Mutations in a minibinder against a Salmonella enterica lytic transglycosylase

A tryptophan at the end of a helix offers a broad aromatic face to a 72-residue helical minibinder directed at this target, a lytic transglycosylase from Salmonella enterica. All structures and changes in binding described here come from calculation, not experiment.

Target sequence: MKYTFIIVFLYSVRNVWAVDCFDRAGVYYHIDSDLLRAIALQESRGNQNAIGVNRNGSIDVGLMQINSQYADFLRRYGISMLDLKQDVCLNIFVGAYILSKGFKKWGGGWNAVGAYNAGFKNDLSHIRKRYQYSKKVYRYYVEIKKRRRVIQ

Starting binder sequence: MTEDEIEDLVDALFELFLGDDDVDPEDVAIFFRGSIENLKEALNSADPEDRADIIDELFVYSYLIEKFEKRR

Co-folded model of the target and the binder:
């Protein structure tokens, strides 16, 4: 079911080009793939090798900056944090999965996009961070949409 | 959250956003109005463990919008 489906799909994705992976993850999770691209730009500037270290000792890994809080969950799927560093498509799909859970929780809007970075706590700091993050992603998103209209 | 906790949070958020020179109050209002609509929709299908948090967020955001509207 949920676990089997994710494992099978992620295994297949290892043979796919990175640009196609945003589109494939978007189709799979019913997320606008340009939103996923915008998050990648905000999180890592598109750098698949990015590693962030958080104050609590956790790390953020790769293009979508997947937090090591997910390590135990992902291990049940046979996915390690090292896999997320080495396989950019896998990183994109895991990021899309995390965003999709937020969309399930709060709806498919910019509040949930903000929660990708800042989480769901209902306090001053987290609400401010969700707003600020959402604005930054929105700017990338609009630029990506503009560039697509010009190319097409 | 209690009514007092919500009121304190809303007052703090209102002052924070108004005090930020890089923030346009109308953009803030648009963001939170959109967030309210999304949260209302999410509440219809929410898991039981998420419902209380969604309701708290709806109250905080709704009262925050009300404060911005009173300044118009």
């Amino acid at each position: 079911m949920k676990y089997t489906f994710i494992i099978v799909f992620l295994y297949s994705v290892r043979n796919v080009w990175a640009v196609d992976c945003f589109d494939r993850a978007g189709v799979y999770y019913h997320i606008d793939s340009d939103l996923l691209r915008a998050i990648a730009l905000q999180e890592s500037r598109g750098n698949q090798n990015a590693i962030g270290v958080n104050r609590n000792g956790s790390i953020d890994v790769g293009l979508m900056q997947i937090n090591s809080q997910y390590a135990d969950f992902l291990r049940r799927y046979g996915i390690s944090m090292l896999d997320l560093k080495q396989d950019v498509c896998l990183n994109i799909f895991v990021g899309a999965y995390i965003l999709s859970k937020g969309f399930k929780k709060w709806g498919g809007g910019w509040n949930a996009v903000g929660a990708y970075n800042a989480g769901f706590k209902n306090d001053l700091s987290h609400i401010r961070k969700r707003y600020q993050y959402s604005k930054k992603v929105y700017r990338y998103y609009v630029e990506i949409k503009k560039r697509r209209r010009v190319i097409q | 959250m209690t009514e007092d906790e919500i009121e304190d949070l809303v007052d703090a958020l209102f002052e924070l956003f108004l005090g930020d020179d890089d923030v346009d109050p109308e953009d803030v209002a648009i963001f939170f109005r959109g967030s309210i609509e999304n949260l209302k929709e999410a509440l219809n299908s929410a898991d039981p463990e998420d419902r209380a948090d969604i309701i708290d967020e709806l109250f905080v955001y709704s009262y925050l919008i009300e404060k911005f509207e009173k300044r118009r």

That tryptophan, Trp106, meets binder helices 2 and 3. Helix 2 also runs past the target's Asn111 and Tyr131, while helix 1 covers Leu124 and Ile127. Throughout, residues numbered above 100 are the target's, and all others are the binder's.

Design 1. Mutating Leu16 to Gln and Asn38 to Ile is predicted to weaken binding greatly. In helix 1 of the starting design, Leu16 rests against the target's Leu124 and Arg128; in helix 2, Asn38 lies against Gly107. The variant cannot be placed reliably, so its contacts are unknown and neither mutation can be singled out. Both are dropped.

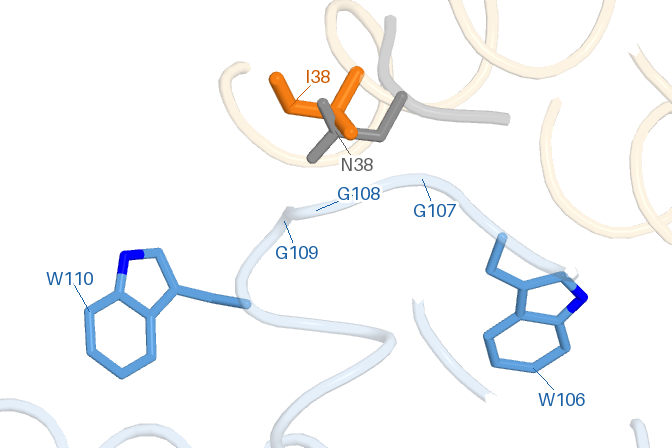
Asn38 to Ile near the target's Trp106 to Trp110, with the old side chain gray, the new one orange and target residues blue. These views use one predicted model apiece and draw its polar contacts as dashes; the text counts only contacts that most of the models share.

Design 2. Phe17 to Leu with Glu57 to Lys is strongly disfavored against the starting design, with no dependable binding geometry. Phe17 originally contacts the target's Tyr131, and Glu57, in helix 3, touches Trp106, hydrogen-bonds to Asn122 and forms a salt bridge with Arg130. Losing an aromatic pairing or bringing a positive charge near that arginine could each be costly.

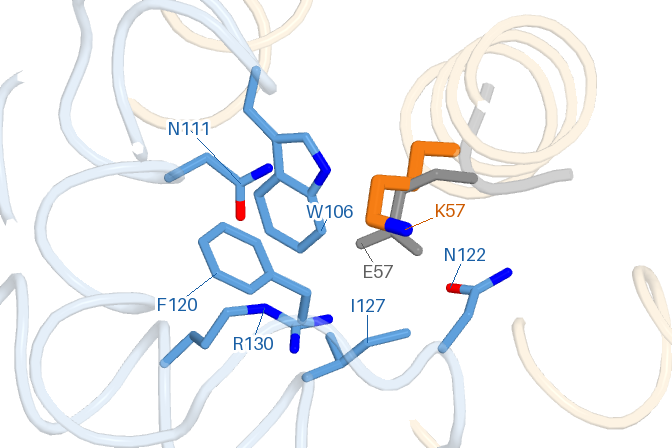
Glu57 to Lys near the target's Trp106, Asn122 and Arg130.

Design 3. Leu16 to Ala, Asp27 to Glu and Asn38 to Asp are together predicted to strengthen binding. Ala16 gives up Leu124 but keeps Arg128, and Asp38 only grazes the target between Trp106 and Trp110. In helix 2, where Asp27 just brushed Tyr131, the longer Glu27 reaches a salt bridge with Lys135. Phe17 also gains Arg128, and Asp22 gains a backbone hydrogen bond with Lys135. Engaging this lysine may explain the improvement, although no mutation is isolated. This becomes the best design so far.

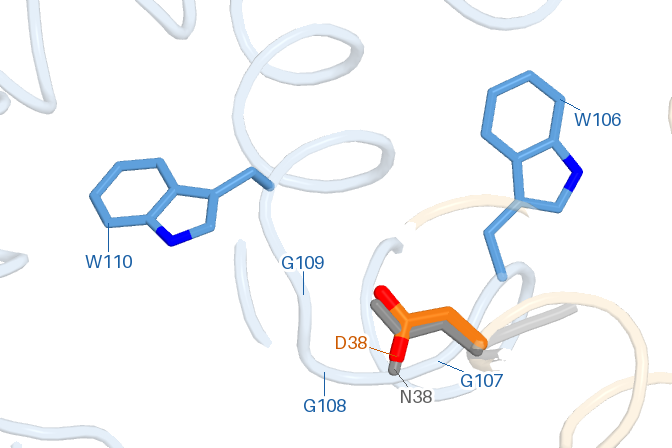
Asn38 to Asp near the target's Trp106 to Trp110.

Design 4. With Leu9 to Ile and Phe32 to Ile, the design is expected to be a much weaker binder than design 3, and its position is uncertain. Leu9, in helix 1, had contacted the target's Asp123 and Leu124, and Phe32, in helix 2, had contacted Ile127. Both replacements remain hydrophobic, suggesting that shape matters at one or both sites.

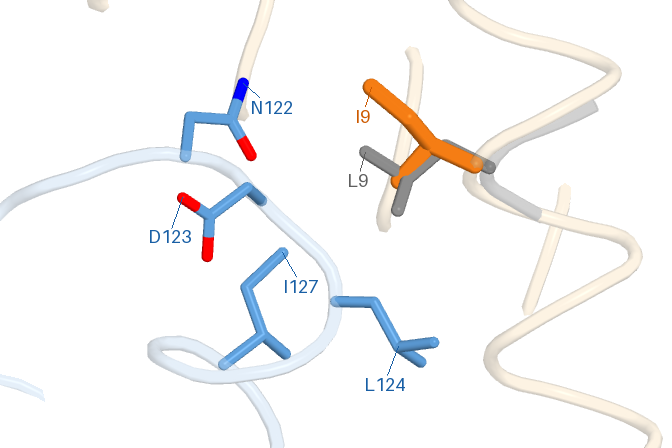
Leu9 to Ile, overlaid on the earlier pose, near the target's Asp123 and Leu124.

Design 5. Ala12 to Met, Glu27 to Ser and Asp38 to Asn are predicted to diminish binding sharply. Met12 contacts the target's Leu124 as alanine did, and Asn38, like aspartate, only skims the glycine-rich loop. Ser27 loses the salt bridge to Lys135 and makes only glancing contact with Tyr131. That loss is the most visible explanation, but the bulk of methionine could contribute.

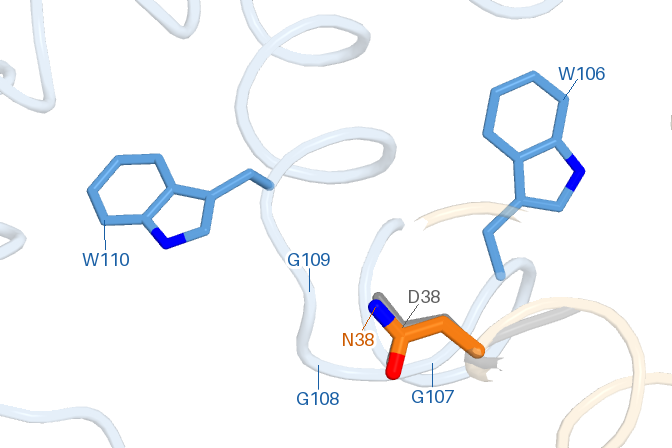
Asp38 to Asn near the target's Trp106 to Trp110.

Design 6. Leu39 to Tyr, in helix 2, is strongly disfavored by the calculation. The tyrosine keeps leucine's contact with the target's Trp106 and adds packing and a hydrogen bond with Asn111. Although Phe32 gains Tyr131 and Asp38 gains Gly109, Phe31 and Ser35 lose their packing against Asn111, and Ala42 leaves Trp106. The large ring appears to make its contacts at the expense of its neighbors.

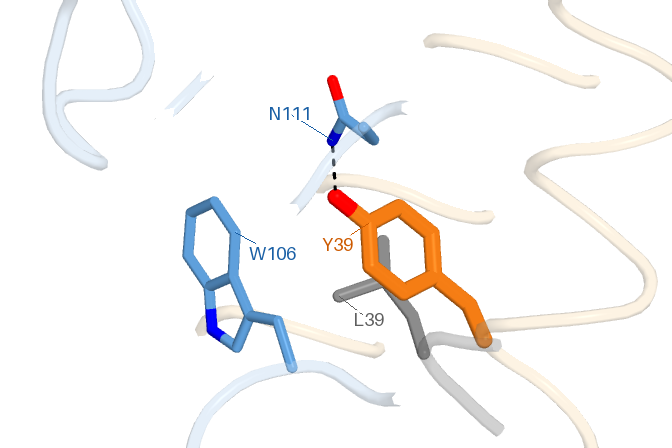
Leu39 to Tyr near the target's Trp106 and Asn111.

Design 7. Asp38 to Gly is predicted to weaken binding. Faint contacts with the target's Gly109 and Trp110 disappear, while Ser35 gains a hydrogen bond to the Asn111 backbone. These small shifts do not readily explain the result; glycine's flexibility may destabilize helix 2.

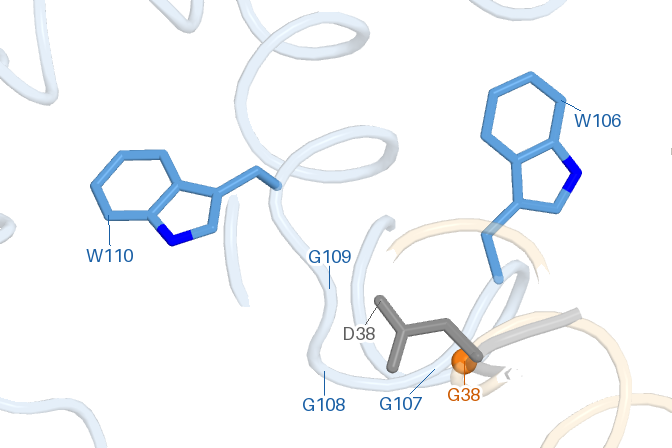
Asp38 to Gly near the target's Trp106 to Trp110.

Design 8. Asp38 to Asn alone is predicted to leave binding about the same. Asparagine settles against the target's Gly107 in place of aspartate's light touch on the loop. The charge therefore seems unimportant, which points to the other mutations as the source of the changes in designs 3 and 5. Design 3 remains the best design so far.

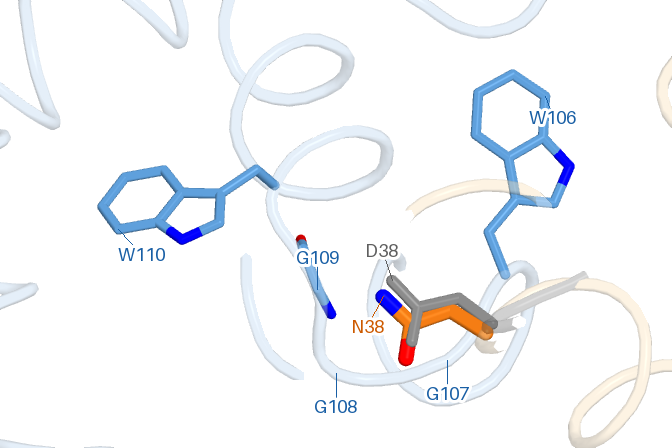
Asp38 to Asn near the target's Trp106 to Trp110.

Design 9. Phe31 to Ser is expected to give a far weaker binder, for which no reliable complex emerges. From helix 2, the phenylalanine ring spans the target's Trp110, Asn111, Tyr131 and Ser134. A small polar side chain cannot cover this partly aromatic surface, and the size of the effect suggests that Phe31 is an anchor.

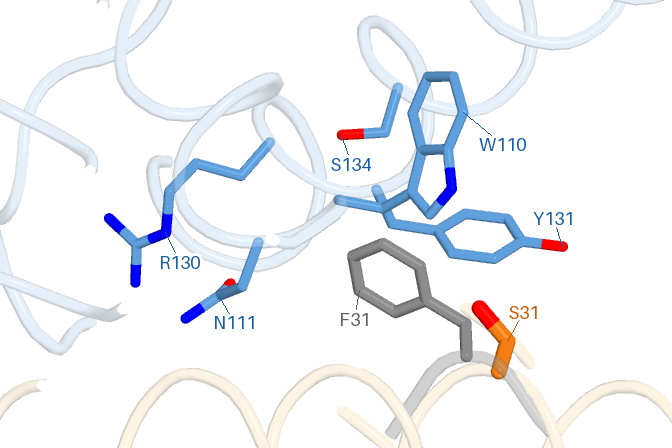
Phe31 to Ser, overlaid on the earlier pose, near the target's Trp110, Asn111 and Tyr131.

Design 10. The combination of Leu9 to Phe, Ala42 to Glu and Tyr61 to Leu is heavily disfavored, leaving the binder's placement unresolved. It enlarges the residue beside the target's Leu124, puts a charge where Ala42 met Trp106, and removes the helix 3 tyrosine that hydrogen-bonds to Asn111 and Arg130 and rests against Ile127. Any of these could be responsible.

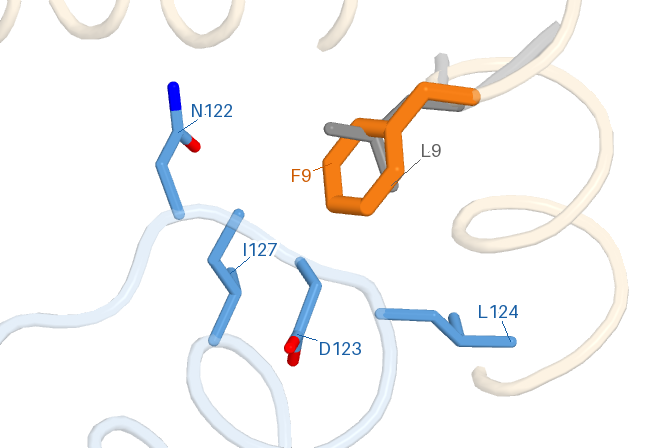
Leu9 to Phe, overlaid on the earlier pose, near the target's Asp123 and Leu124.

Design 11. Glu57 to Ala is predicted to boost binding. Glutamate lay against the target's Trp106 and Asn122 and paired with Arg130, whereas alanine only brushes Asn122. Meanwhile, Asp50 gains packing against Lys105, and Asp53 gains a backbone hydrogen bond with Asn122. A long, charged side chain may cost more in crowding and lost hydration here than its salt bridge repays, a reading also compatible with Lys57 in design 2. This is now the best design so far.

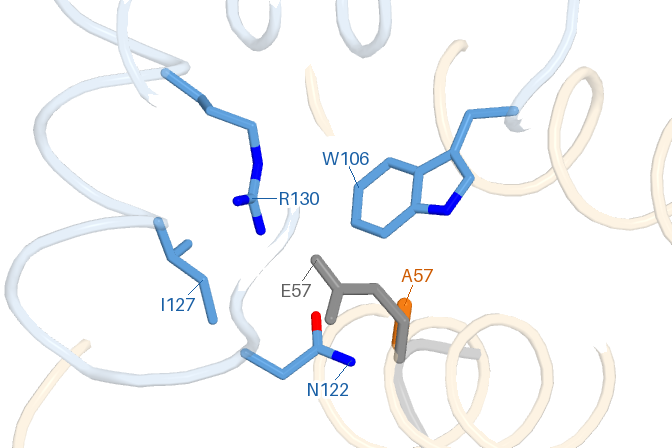
Glu57 to Ala near the target's Trp106, Asn122 and Arg130.

Design 12. Asp38 to Asn, Asp50 to Thr and Ser62 to Gly produce little predicted change relative to design 11. Position 38 stays against the target's Gly107, and position 62 has no persistent target contact either way. Thr50, in helix 3, still touches Lys105 but loses the salt bridge, which seems dispensable unless another mutation compensates. Design 11 is retained.

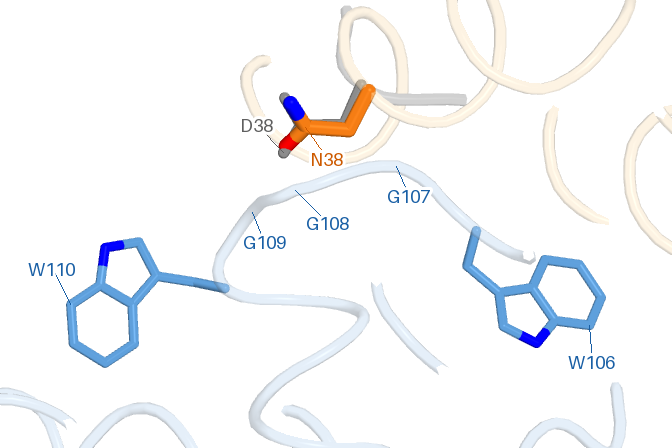
Asp38 to Asn near the target's Trp106 to Trp110.

Design 13. Leu9 to His, Phe31 to Leu and Tyr61 to Phe are predicted to weaken binding severely, and the new contacts cannot be assigned. Histidine brings polarity to the target's Leu124, leucine removes the ring between Trp110 and Tyr131, and phenylalanine lacks the hydroxyl that bonds to Asn111 and Arg130. Their individual costs cannot be separated.

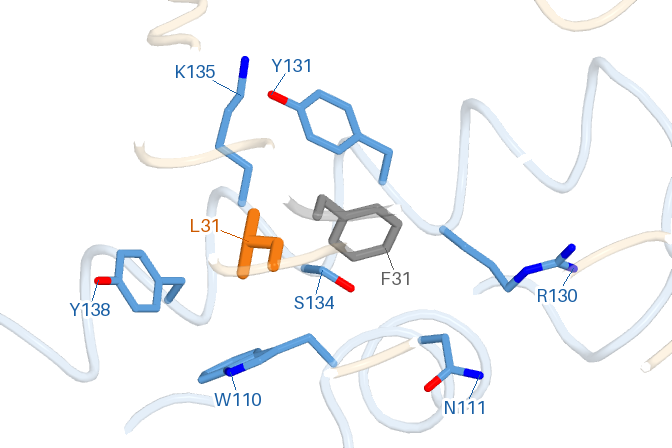
Phe31 to Leu near the target's Trp110, Asn111 and Tyr131.

Design 14. The calculation strongly disfavors Leu13 to Trp with Leu39 to Val and finds no trustworthy arrangement. Leu13, in helix 1, had fitted against the target's Leu124 and Ile127, where tryptophan may be too large. Valine may also be too short to reach Trp106 as Leu39 did.

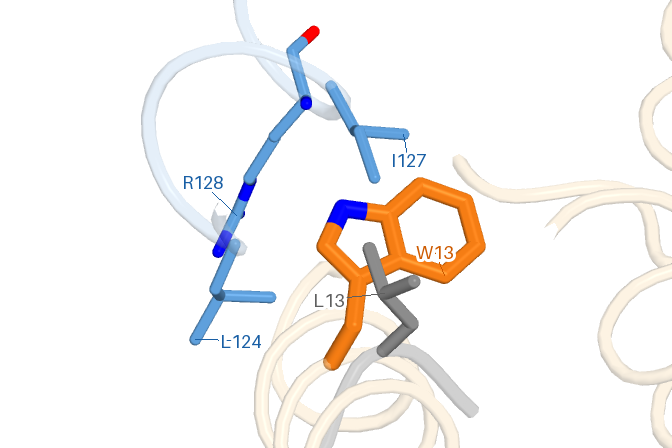
Leu13 to Trp near the target's Leu124, Ile127 and Arg128.

Design 15. Leu39 to Met is expected to bind about as well as design 11, which remains the best design so far. Methionine preserves the contact with the target's Trp106, and Ile54 now touches that ring too. A flexible side chain of roughly leucine's size apparently fits where tyrosine did not.

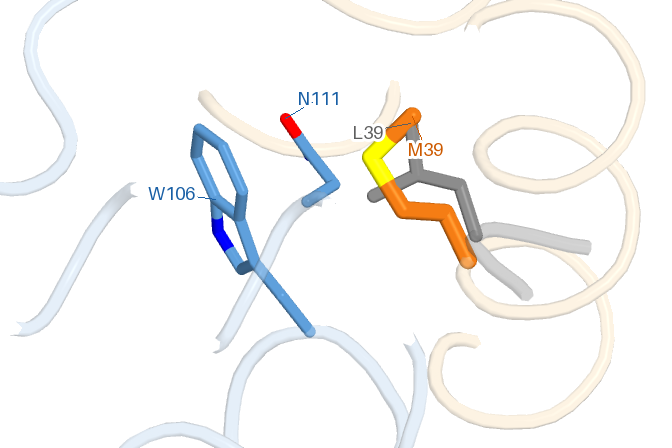
Leu39 to Met near the target's Trp106 and Asn111.

Design 16. A large loss of binding is predicted for Phe32 to Gln with Tyr61 to Leu, again without a well-defined complex. Both original rings contact the target's Ile127, so the pair probably strips hydrophobic cover from it, besides removing the hydrogen bonds to Asn111 and Arg130.

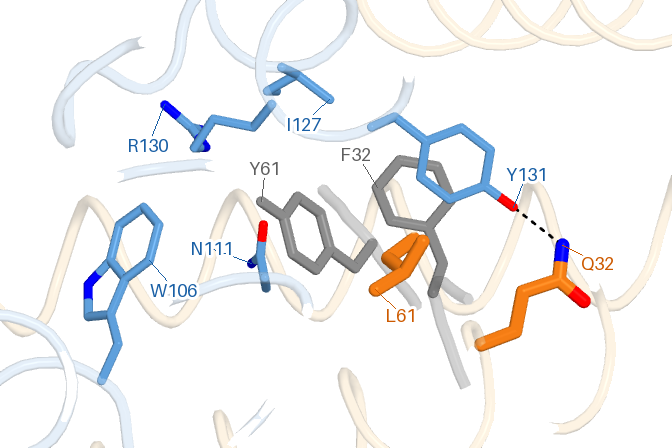
Tyr61 to Leu and Phe32 to Gln near the target's Asn111, Ile127 and Arg130.

Design 17. Glu27 to Phe with Phe59 to Leu is favored by the calculation. Phe27 trades the salt bridge for broad contact with the target's Trp110, Tyr131, Ser134, Lys135 and Tyr138, and Asp22 takes over the pairing with Lys135. Ile30 reaches Tyr138 and Asp24 gains a backbone hydrogen bond with Tyr131, although Phe17 loses Arg128. The added aromatic packing is the likelier cause, since neither residue at position 59 holds a target contact, but an effect of Leu59 on the fold is not excluded. Both mutations are carried forward.

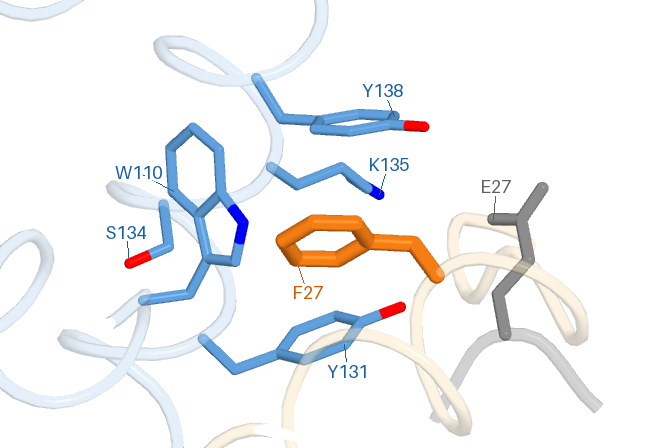
Glu27 to Phe near the target's Trp110, Tyr131, Lys135 and Tyr138.

Design 18. Phe32 to Trp is predicted to diminish binding relative to design 17. Tryptophan keeps the target's Ile127 and adds Tyr131, and Asp22 gains a salt bridge with Arg139. However, the hydrogen bonds from Asp24 to Tyr131 and from Ser35 to Asn111 are lost, suggesting that the larger ring shifts helix 2.

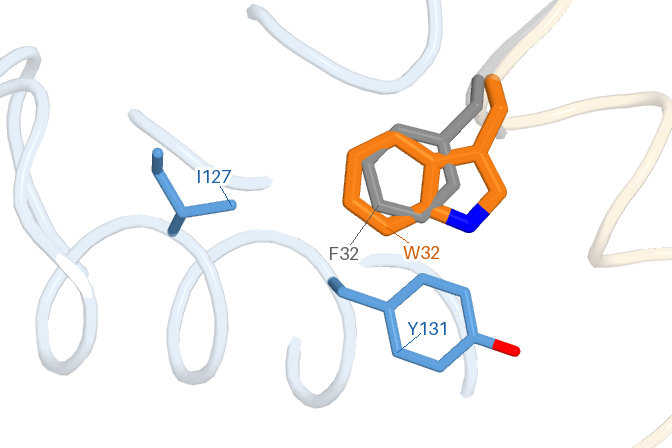
Phe32 to Trp near the target's Ile127 and Tyr131.

Design 17 is the best overall. It carries Leu16 to Ala, Asp27 to Phe, Asn38 to Asp, Glu57 to Ala and Phe59 to Leu, has a confidently modelled interface, and is expected to be a much stronger binder than the starting design.

Final binder sequence: MTEDEIEDLVDALFEAFLGDDDVDPEFVAIFFRGSIEDLKEALNSADPEDRADIIDALLVYSYLIEKFEKRR

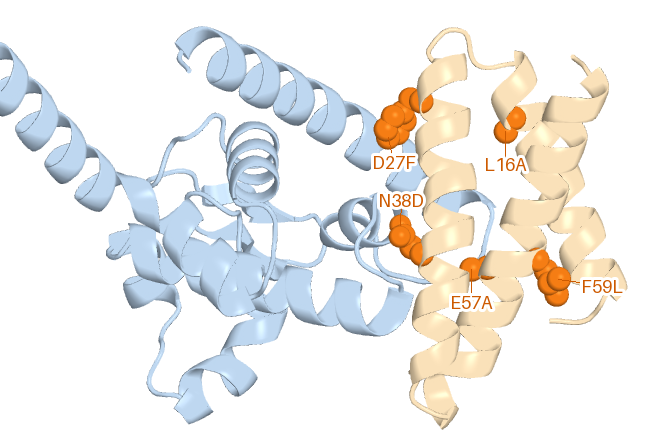
The final complex, with the target pale blue, the binder pale orange and side chains that differ from the start as orange spheres.

For this target, the predictions favor aromatic rings at binder positions 31 and, less certainly, 27, over the surface formed by Trp110, Tyr131 and Tyr138. The target's Trp106 suits leucine or methionine at 39 and alanine rather than glutamate at 57, while Ile127 suits phenylalanine rather than tryptophan at 32. Leu9, Leu13, Phe17, Ala42 and Tyr61 are worth retaining, although they were changed only alongside other mutations. At the edges, acidic loop residues Asp20 and Asp22 complement the target's Arg128 and Lys135, and position 38 accepts aspartate or asparagine. The calculations argue against serine at 31, glycine at 38, and oversized rings at 32 or 39 that add contacts while disrupting those of their neighbors.